# Reshaping a minibinder for a DUF4387 protein

The starting design is a 92-residue minibinder that rests mainly through its second helix on the target, a DUF4387 domain-containing protein from Lactobacillales.

Target sequence: MTQLRDYARVICSKNSGPFELTFDILFDNLEDYDHFVASDVLTKESFAKLYQLKVSDIITFEHVKPARGIKITIPRPWSQGSVGESDMHGSQQYANLLSIEIPEK

Starting design: SHLTPEERIRVYLRLILAALRRGDEWRAGEHLMEALDYHEPGKAIARIFAIIEEYAGDLERIVEESREYLREKGWSESLVEDVARELRRVLG

Co-folded model of the target and the binder:
Amino acid sequence: MTQLRDYARVICSKNSGPFELTFDILFDNLEDYDHFVASDVLTKESFAKLYQLKVSDIITFEHVKPARGIKITIPRPWSQGSVGESDMHGSQQYANLLSIEIPEK
Amino acid sequence: SHLTPEERIRVYLRLILAALRRGDEWRAGEHLMEALDYHEPGKAIARIFAIIEEYAGDLERIVEESREYLREKGWSESLVEDVARELRRVLG
């Protein structure tokens, strides 16, 4: 088992407009991408559980084979609390993804 | 930026094709992921590149499948012809 942080080349998150938060996962090559997708460790359903969302809240969950990447878009967290708490997943938005375990090829 | 959806398709198509022509698969993938930030234009670009991959070596099939897809999705005929021209220019 390898963790996603060591398996993927890029794991990041960013704002994609005023109300959306986007996650990008990019792999070094098609072999790594195909293996990850086939492993089913990250699906629309498992992502929703991990981020405590309804599946219907996920705007985009796309497998982008030509880019060797996965793009996920969700509504940006909406909180009128402190900037740190309304942005509580800013620097940690992708943190829950890092420890996902990938079975060996 | 205030690019229209069709202008975004034109820009990203050129960027991705240019990167692929020089063998820069990583840069081409980055451009494609960036294009997908714009939802419908990004989906059009991703489909075009899936068509290129599927029918590699068959330029006229790539062009026709791309034209058919864009028309089916309701993109303008001006865009359809611009895409066809760019595909022929770079892949021909």

Binder L32, M33 and L36 cover the area around target V64, flanked by salt bridges from binder E25 and D37. From helix 3, binder F49 meets target P66. All structures and binding effects here are computed, not measured. Each design mutates the baseline, the best binder so far.

## 1. M33→W/F49→Y

Does the M33→W/F49→Y design lose affinity for the target?

Result: Yes, predicted affinity is lost. Binder M33 lies among target D24, L26, V64, A67, G69 and K71, while binder F49 covers target P66. Rigid tryptophan may fit less well than flexible methionine, but no reliable pose emerges, and either mutation could be responsible.

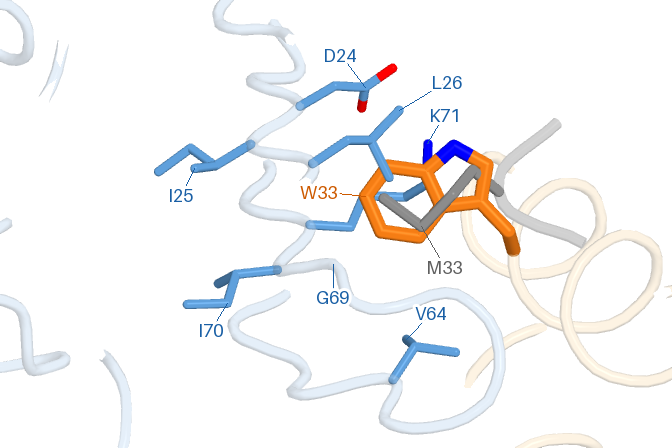
M33→W, with the old side chain gray, the new one orange, and target residues including L26, V64 and K71 blue. Here and below, any dashes link polar atoms that lie close in one sampled model; the text goes by what most predictions agree on, which may be fewer bonds.

## 2. D37→A/H39→F

Might D37→A/H39→F be expected to bind more poorly?

Result: Yes, much poorer binding is expected. Binder D37 forms salt bridges with target K14 and K71, and the binder's loop residue H39 hydrogen-bonds to target E20. The new arrangement is uncertain, but neither nonpolar side chain could supply those bonds.

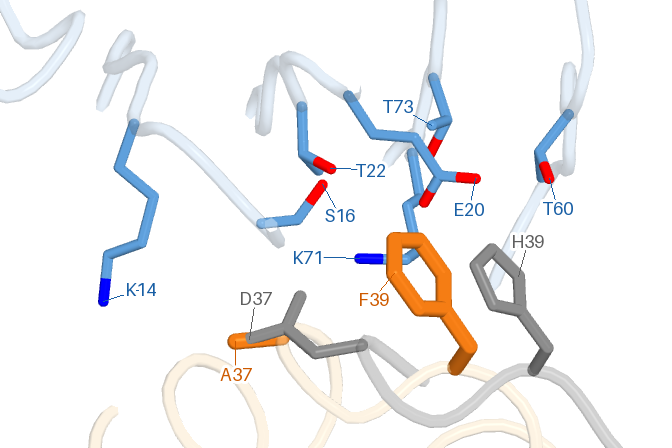
D37→A and H39→F with target K14, E20 and K71.

## 3. L32→F/E53→G

Claim: L32→F/E53→G and the baseline bind about equally. True or false?

Result: False; this design is predicted to bind far worse. Binder L32 sits against target V64, P66 and A67, whereas binder E53 only grazes the target. With no dependable pose, explanations are tentative: the ring may fit badly, or glycine may loosen helix 3.

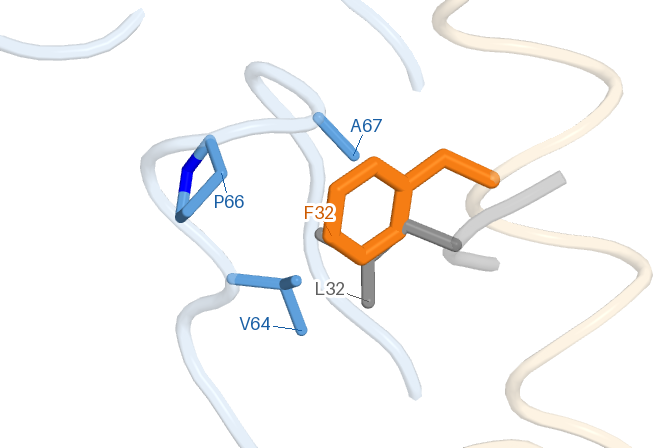
L32→F beside target V64, P66 and A67.

## 4. E25→G/D37→Q

Does E25→G/D37→Q lose affinity?

Result: Yes, computed affinity falls sharply. Binder E25 pairs with target R68, and binder D37 with target K14 and K71. The design cannot be placed with confidence, plausibly because both acids facing these positive charges are gone.

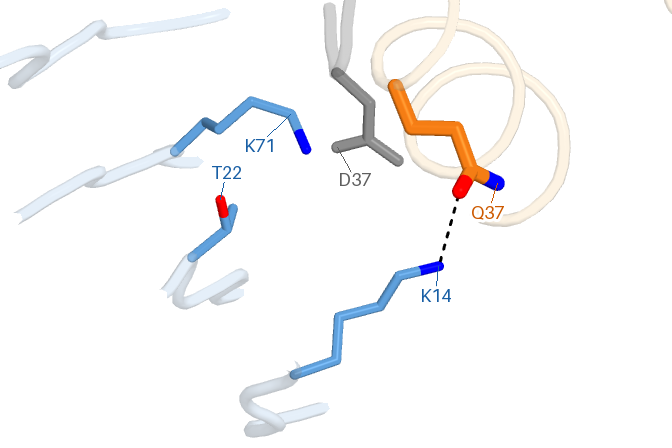
D37→Q near target K14, T22 and K71.

## 5. F49→L/E53→M

Might F49→L/E53→M bind the target more poorly?

Result: No; it is expected to bind better, and it becomes the baseline. On binder helix 3, L49 retains the contact with target P66, while M53 settles against target K65 and P66, which glutamate hardly reached. Added nonpolar contact may outweigh the lost backbone hydrogen bond between binder E25 and target R68, though neither mutation is tested alone.

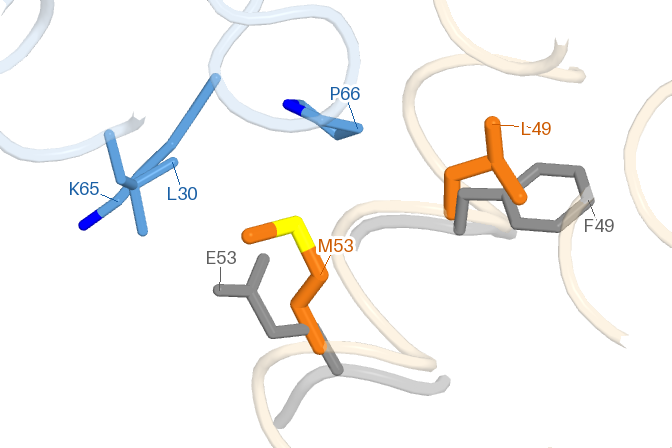
F49→L and E53→M with target L30, K65 and P66.

## 6. D37→Q/M53→Q

Claim: D37→Q/M53→Q binds about as well as the baseline. True or false?

Result: False; modelled binding is worse. Binder Q37 loses both lysine salt bridges, and binder H39 releases target E20. Binder Q53 still touches target P66 and adds a hydrogen bond to its backbone, apparently too little to compensate.

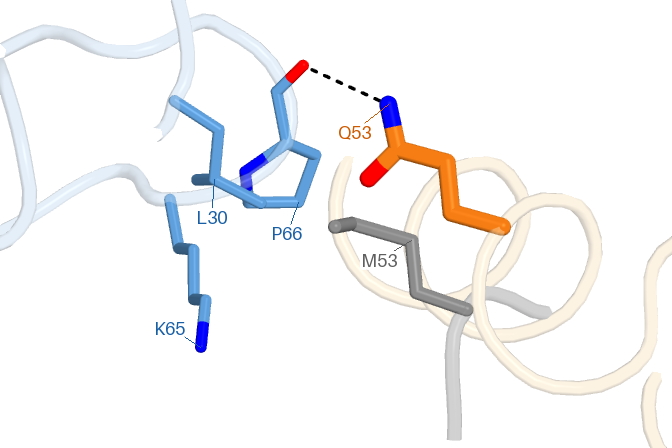
M53→Q beside target K65 and P66.

## 7. L32→M/H39→T

Does L32→M/H39→T give up affinity?

Result: Yes, predicted affinity drops. Binder T39 preserves the hydrogen bond to target E20, but binder M32 loses target V64. Binder W26 and L49 also shed contacts, suggesting looser nonpolar packing overall.

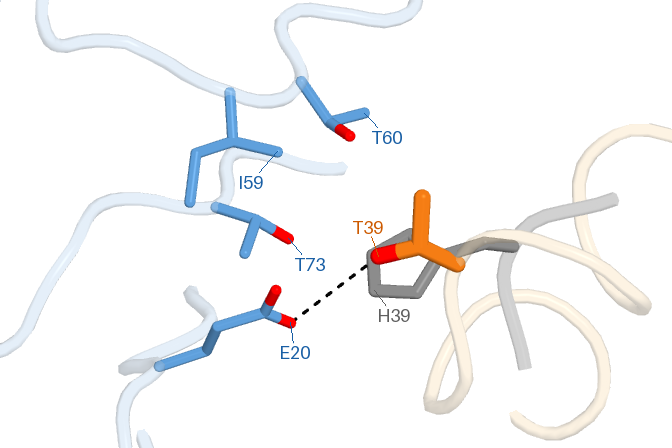
H39→T with target E20, I59, T60 and T73.

## 8. E25→Q/D37→Y

Should poorer binding be expected from E25→Q/D37→Y?

Result: Yes, far poorer binding is predicted. Binder Q25 trades the salt bridge with target R68 for a backbone hydrogen bond. Binder Y37 lies against target K14, S16 and T22 without pairing charges, and binder H39 loses its bond to target E20. Neutral contacts seem a poor substitute at these basic sites.

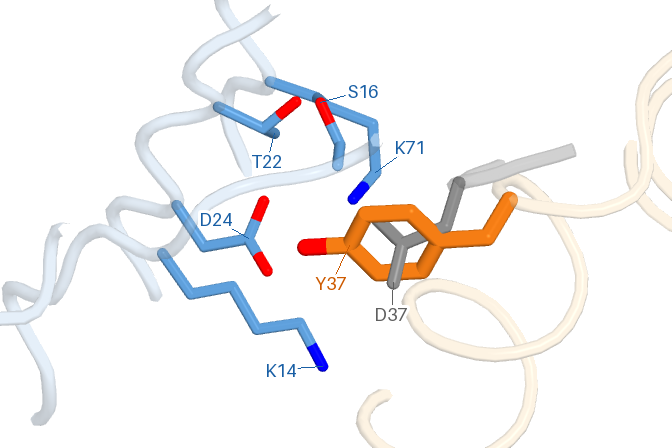
D37→Y among target K14, S16, T22 and K71.

## 9. M33→H/L49→W

Claim: M33→H/L49→W matches the baseline in binding. True or false?

Result: False; computed binding is much weaker. Histidine brings polarity to binder M33's broad contact patch, and tryptophan adds bulk where binder L49 meets target P66. Either could disturb the fit, but there is no trustworthy pose to check.

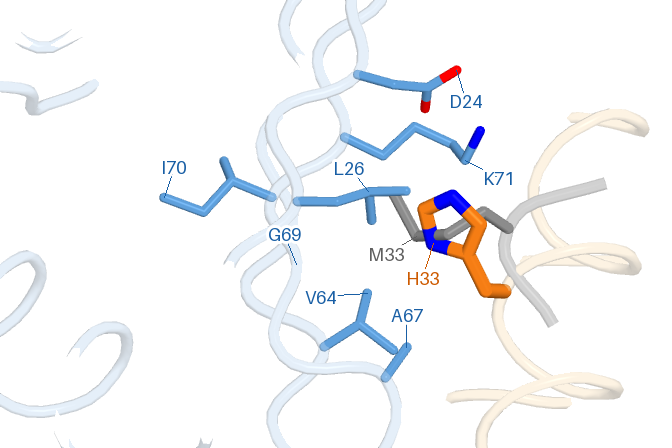
M33→H among target D24, L26, V64 and K71.

## 10. L32→F/A50→T

Does the L32→F/A50→T design lose affinity?

Result: Yes, the predicted loss is large. Binder L32 rests on target P66, and binder A50 just brushes it. Enlarging both may crowd the proline, although the new contacts remain unresolved.

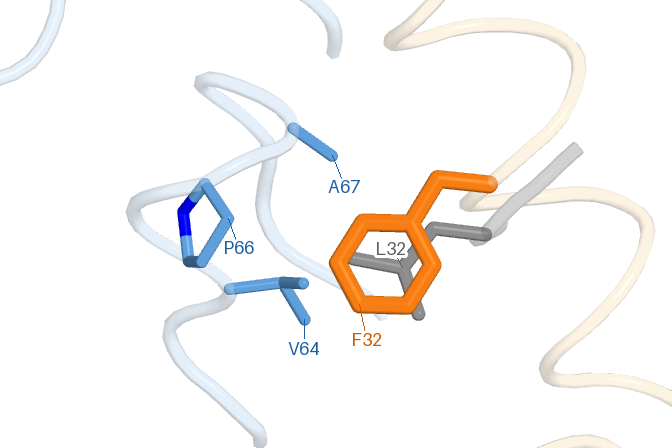
L32→F with target V64, P66 and A67.

## 11. G29→L/A46→W

Might G29→L/A46→W bind more weakly?

Result: Yes, much weaker binding is expected. Binder G29, on helix 2, skims target A67, and binder A46, on helix 3, skims target P66. The design finds no convincing pose, perhaps because these small residues were letting the helices approach closely.

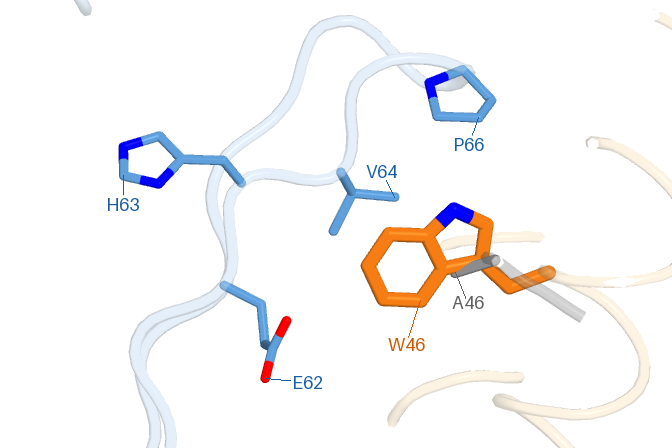
A46→W near target E62, H63, V64 and P66.

## 12. L32→W/M33→F

Claim: L32→W/M33→F and the baseline bind about equally. True or false?

Result: False; the design is predicted to bind worse. Binder F33 keeps methionine's packing partners and adds target I70, but loses the backbone hydrogen bond to target K71. Binder W32 gives up target A67, and binder E25 loses its salt bridge. The rings are accommodated, seemingly at the expense of polar bonds.

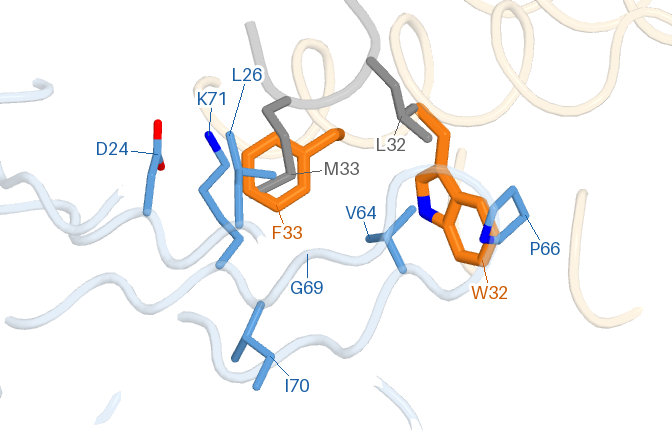
L32→W and M33→F with target V64, P66, I70 and K71.

## 13. L32→F/L36→Y

Is affinity lost with L32→F/L36→Y?

Result: Yes, modelled affinity falls steeply. Both binder leucines contact target V64, and their aromatic replacements yield no reliable pose. Every F32 design fares very poorly, but each carries a second mutation, and the design with the larger W32 suffers less, so size alone is an incomplete explanation.

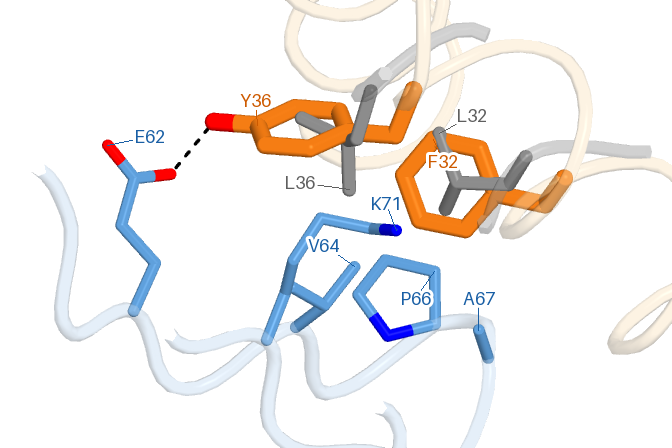
L32→F and L36→Y near target E62, V64, P66 and K71.

## 14. L32→V/K43→R

Might L32→V/K43→R be expected to bind more poorly?

Result: No; it is predicted to bind far better, and it becomes the baseline. On binder helix 3, K43 has no lasting target contact, whereas R43 forms a salt bridge with target E62. Binder V32 only grazes target V64, binder A50 now meets target P66, and binder E25 loses its salt bridge. Arginine's reach and valine's compactness may together seat helix 3 better.

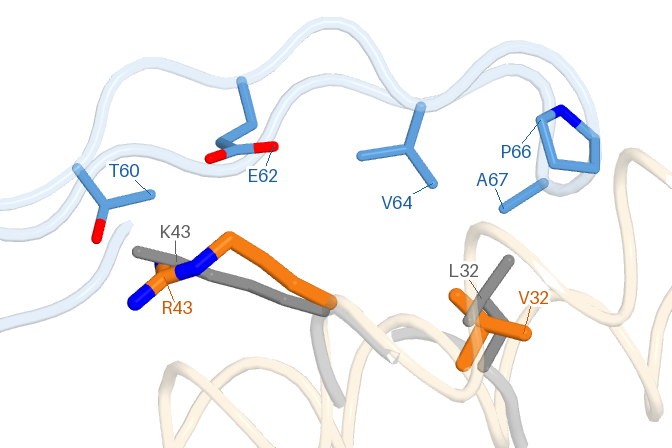
L32→V and K43→R with target T60, E62, V64 and P66.

## 15. A46→W/L49→S

Claim: A46→W/L49→S binds about as well as the baseline. True or false?

Result: False; computed binding is worse. Unlike alanine, binder W46 reaches target E62 and hydrogen-bonds to the backbone of target H63. However, binder S49 leaves target P66, and binder W26 shifts from target R9, V10 and L26 to R68. The lost nonpolar packing may outweigh the gains.

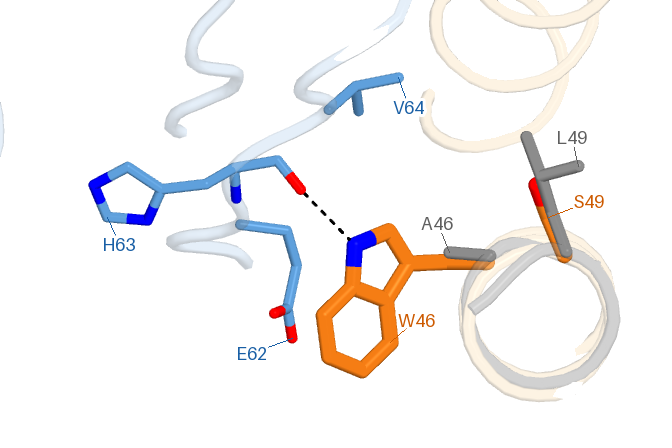
A46→W and L49→S near target E62, H63 and V64, with the old binder overlaid on the new pose.

## 16. E30→M/I45→L

Does E30→M/I45→L lose affinity?

Result: No, it gains predicted affinity, and both mutations are kept. On binder helix 2, E30 scarcely reaches target L26, whereas M30 lies against both L26 and A67, a nonpolar patch that plausibly suits methionine. Binder W26 moves from target R9, V10 and L26 to A67, and binder V32 closes onto target V64. Binder position 45 makes no steady target contact either way, though an indirect contribution is possible.

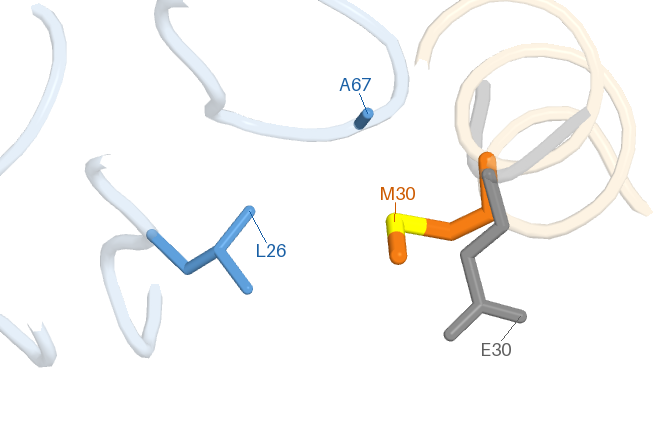
E30→M beside target L26 and A67, with the old binder superimposed on the new pose.

## What does this target want from a binder?

Design 16 is the best overall, with far better predicted binding than the start. It carries E30→M/L32→V/K43→R/I45→L/F49→L/E53→M.

Final design: SHLTPEERIRVYLRLILAALRRGDEWRAGMHVMEALDYHEPGRALARILAIIMEYAGDLERIVEESREYLREKGWSESLVEDVARELRRVLG

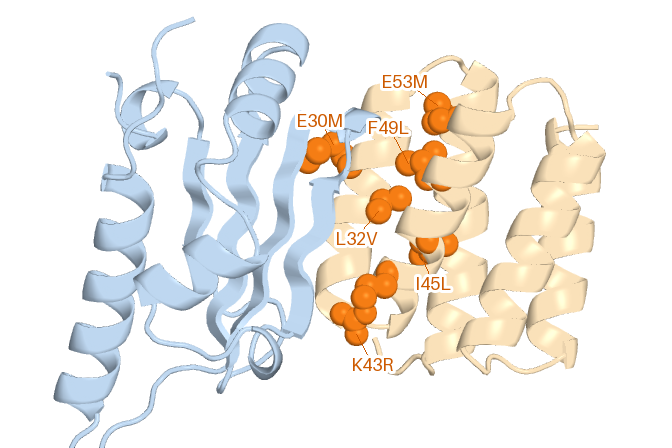
The final complex, with the target pale blue, the binder pale orange, and side chains that differ from the start as orange spheres.

The predictions favor a nonpolar centre of modest bulk: binder M30, V32 and M33 across target L26, V64 and A67, and binder L49 and M53 on target P66. Binder W26 and L36 extend this surface.

Around it, they favor matched polar groups. An acid at binder 37 pairs with target K71, and a hydrogen-bond donor at binder 39 meets target E20. Arginine at binder 43 ends up against target E62, hydrogen-bonding to target T60 and the I59 backbone.

Since mutations come in pairs, individual effects remain inferences. Still, the predictions disfavor designs that neutralize binder D37, put aromatic rings at binder 32, 33, 36 or 46, enlarge binder G29, or replace binder L49 with serine or tryptophan.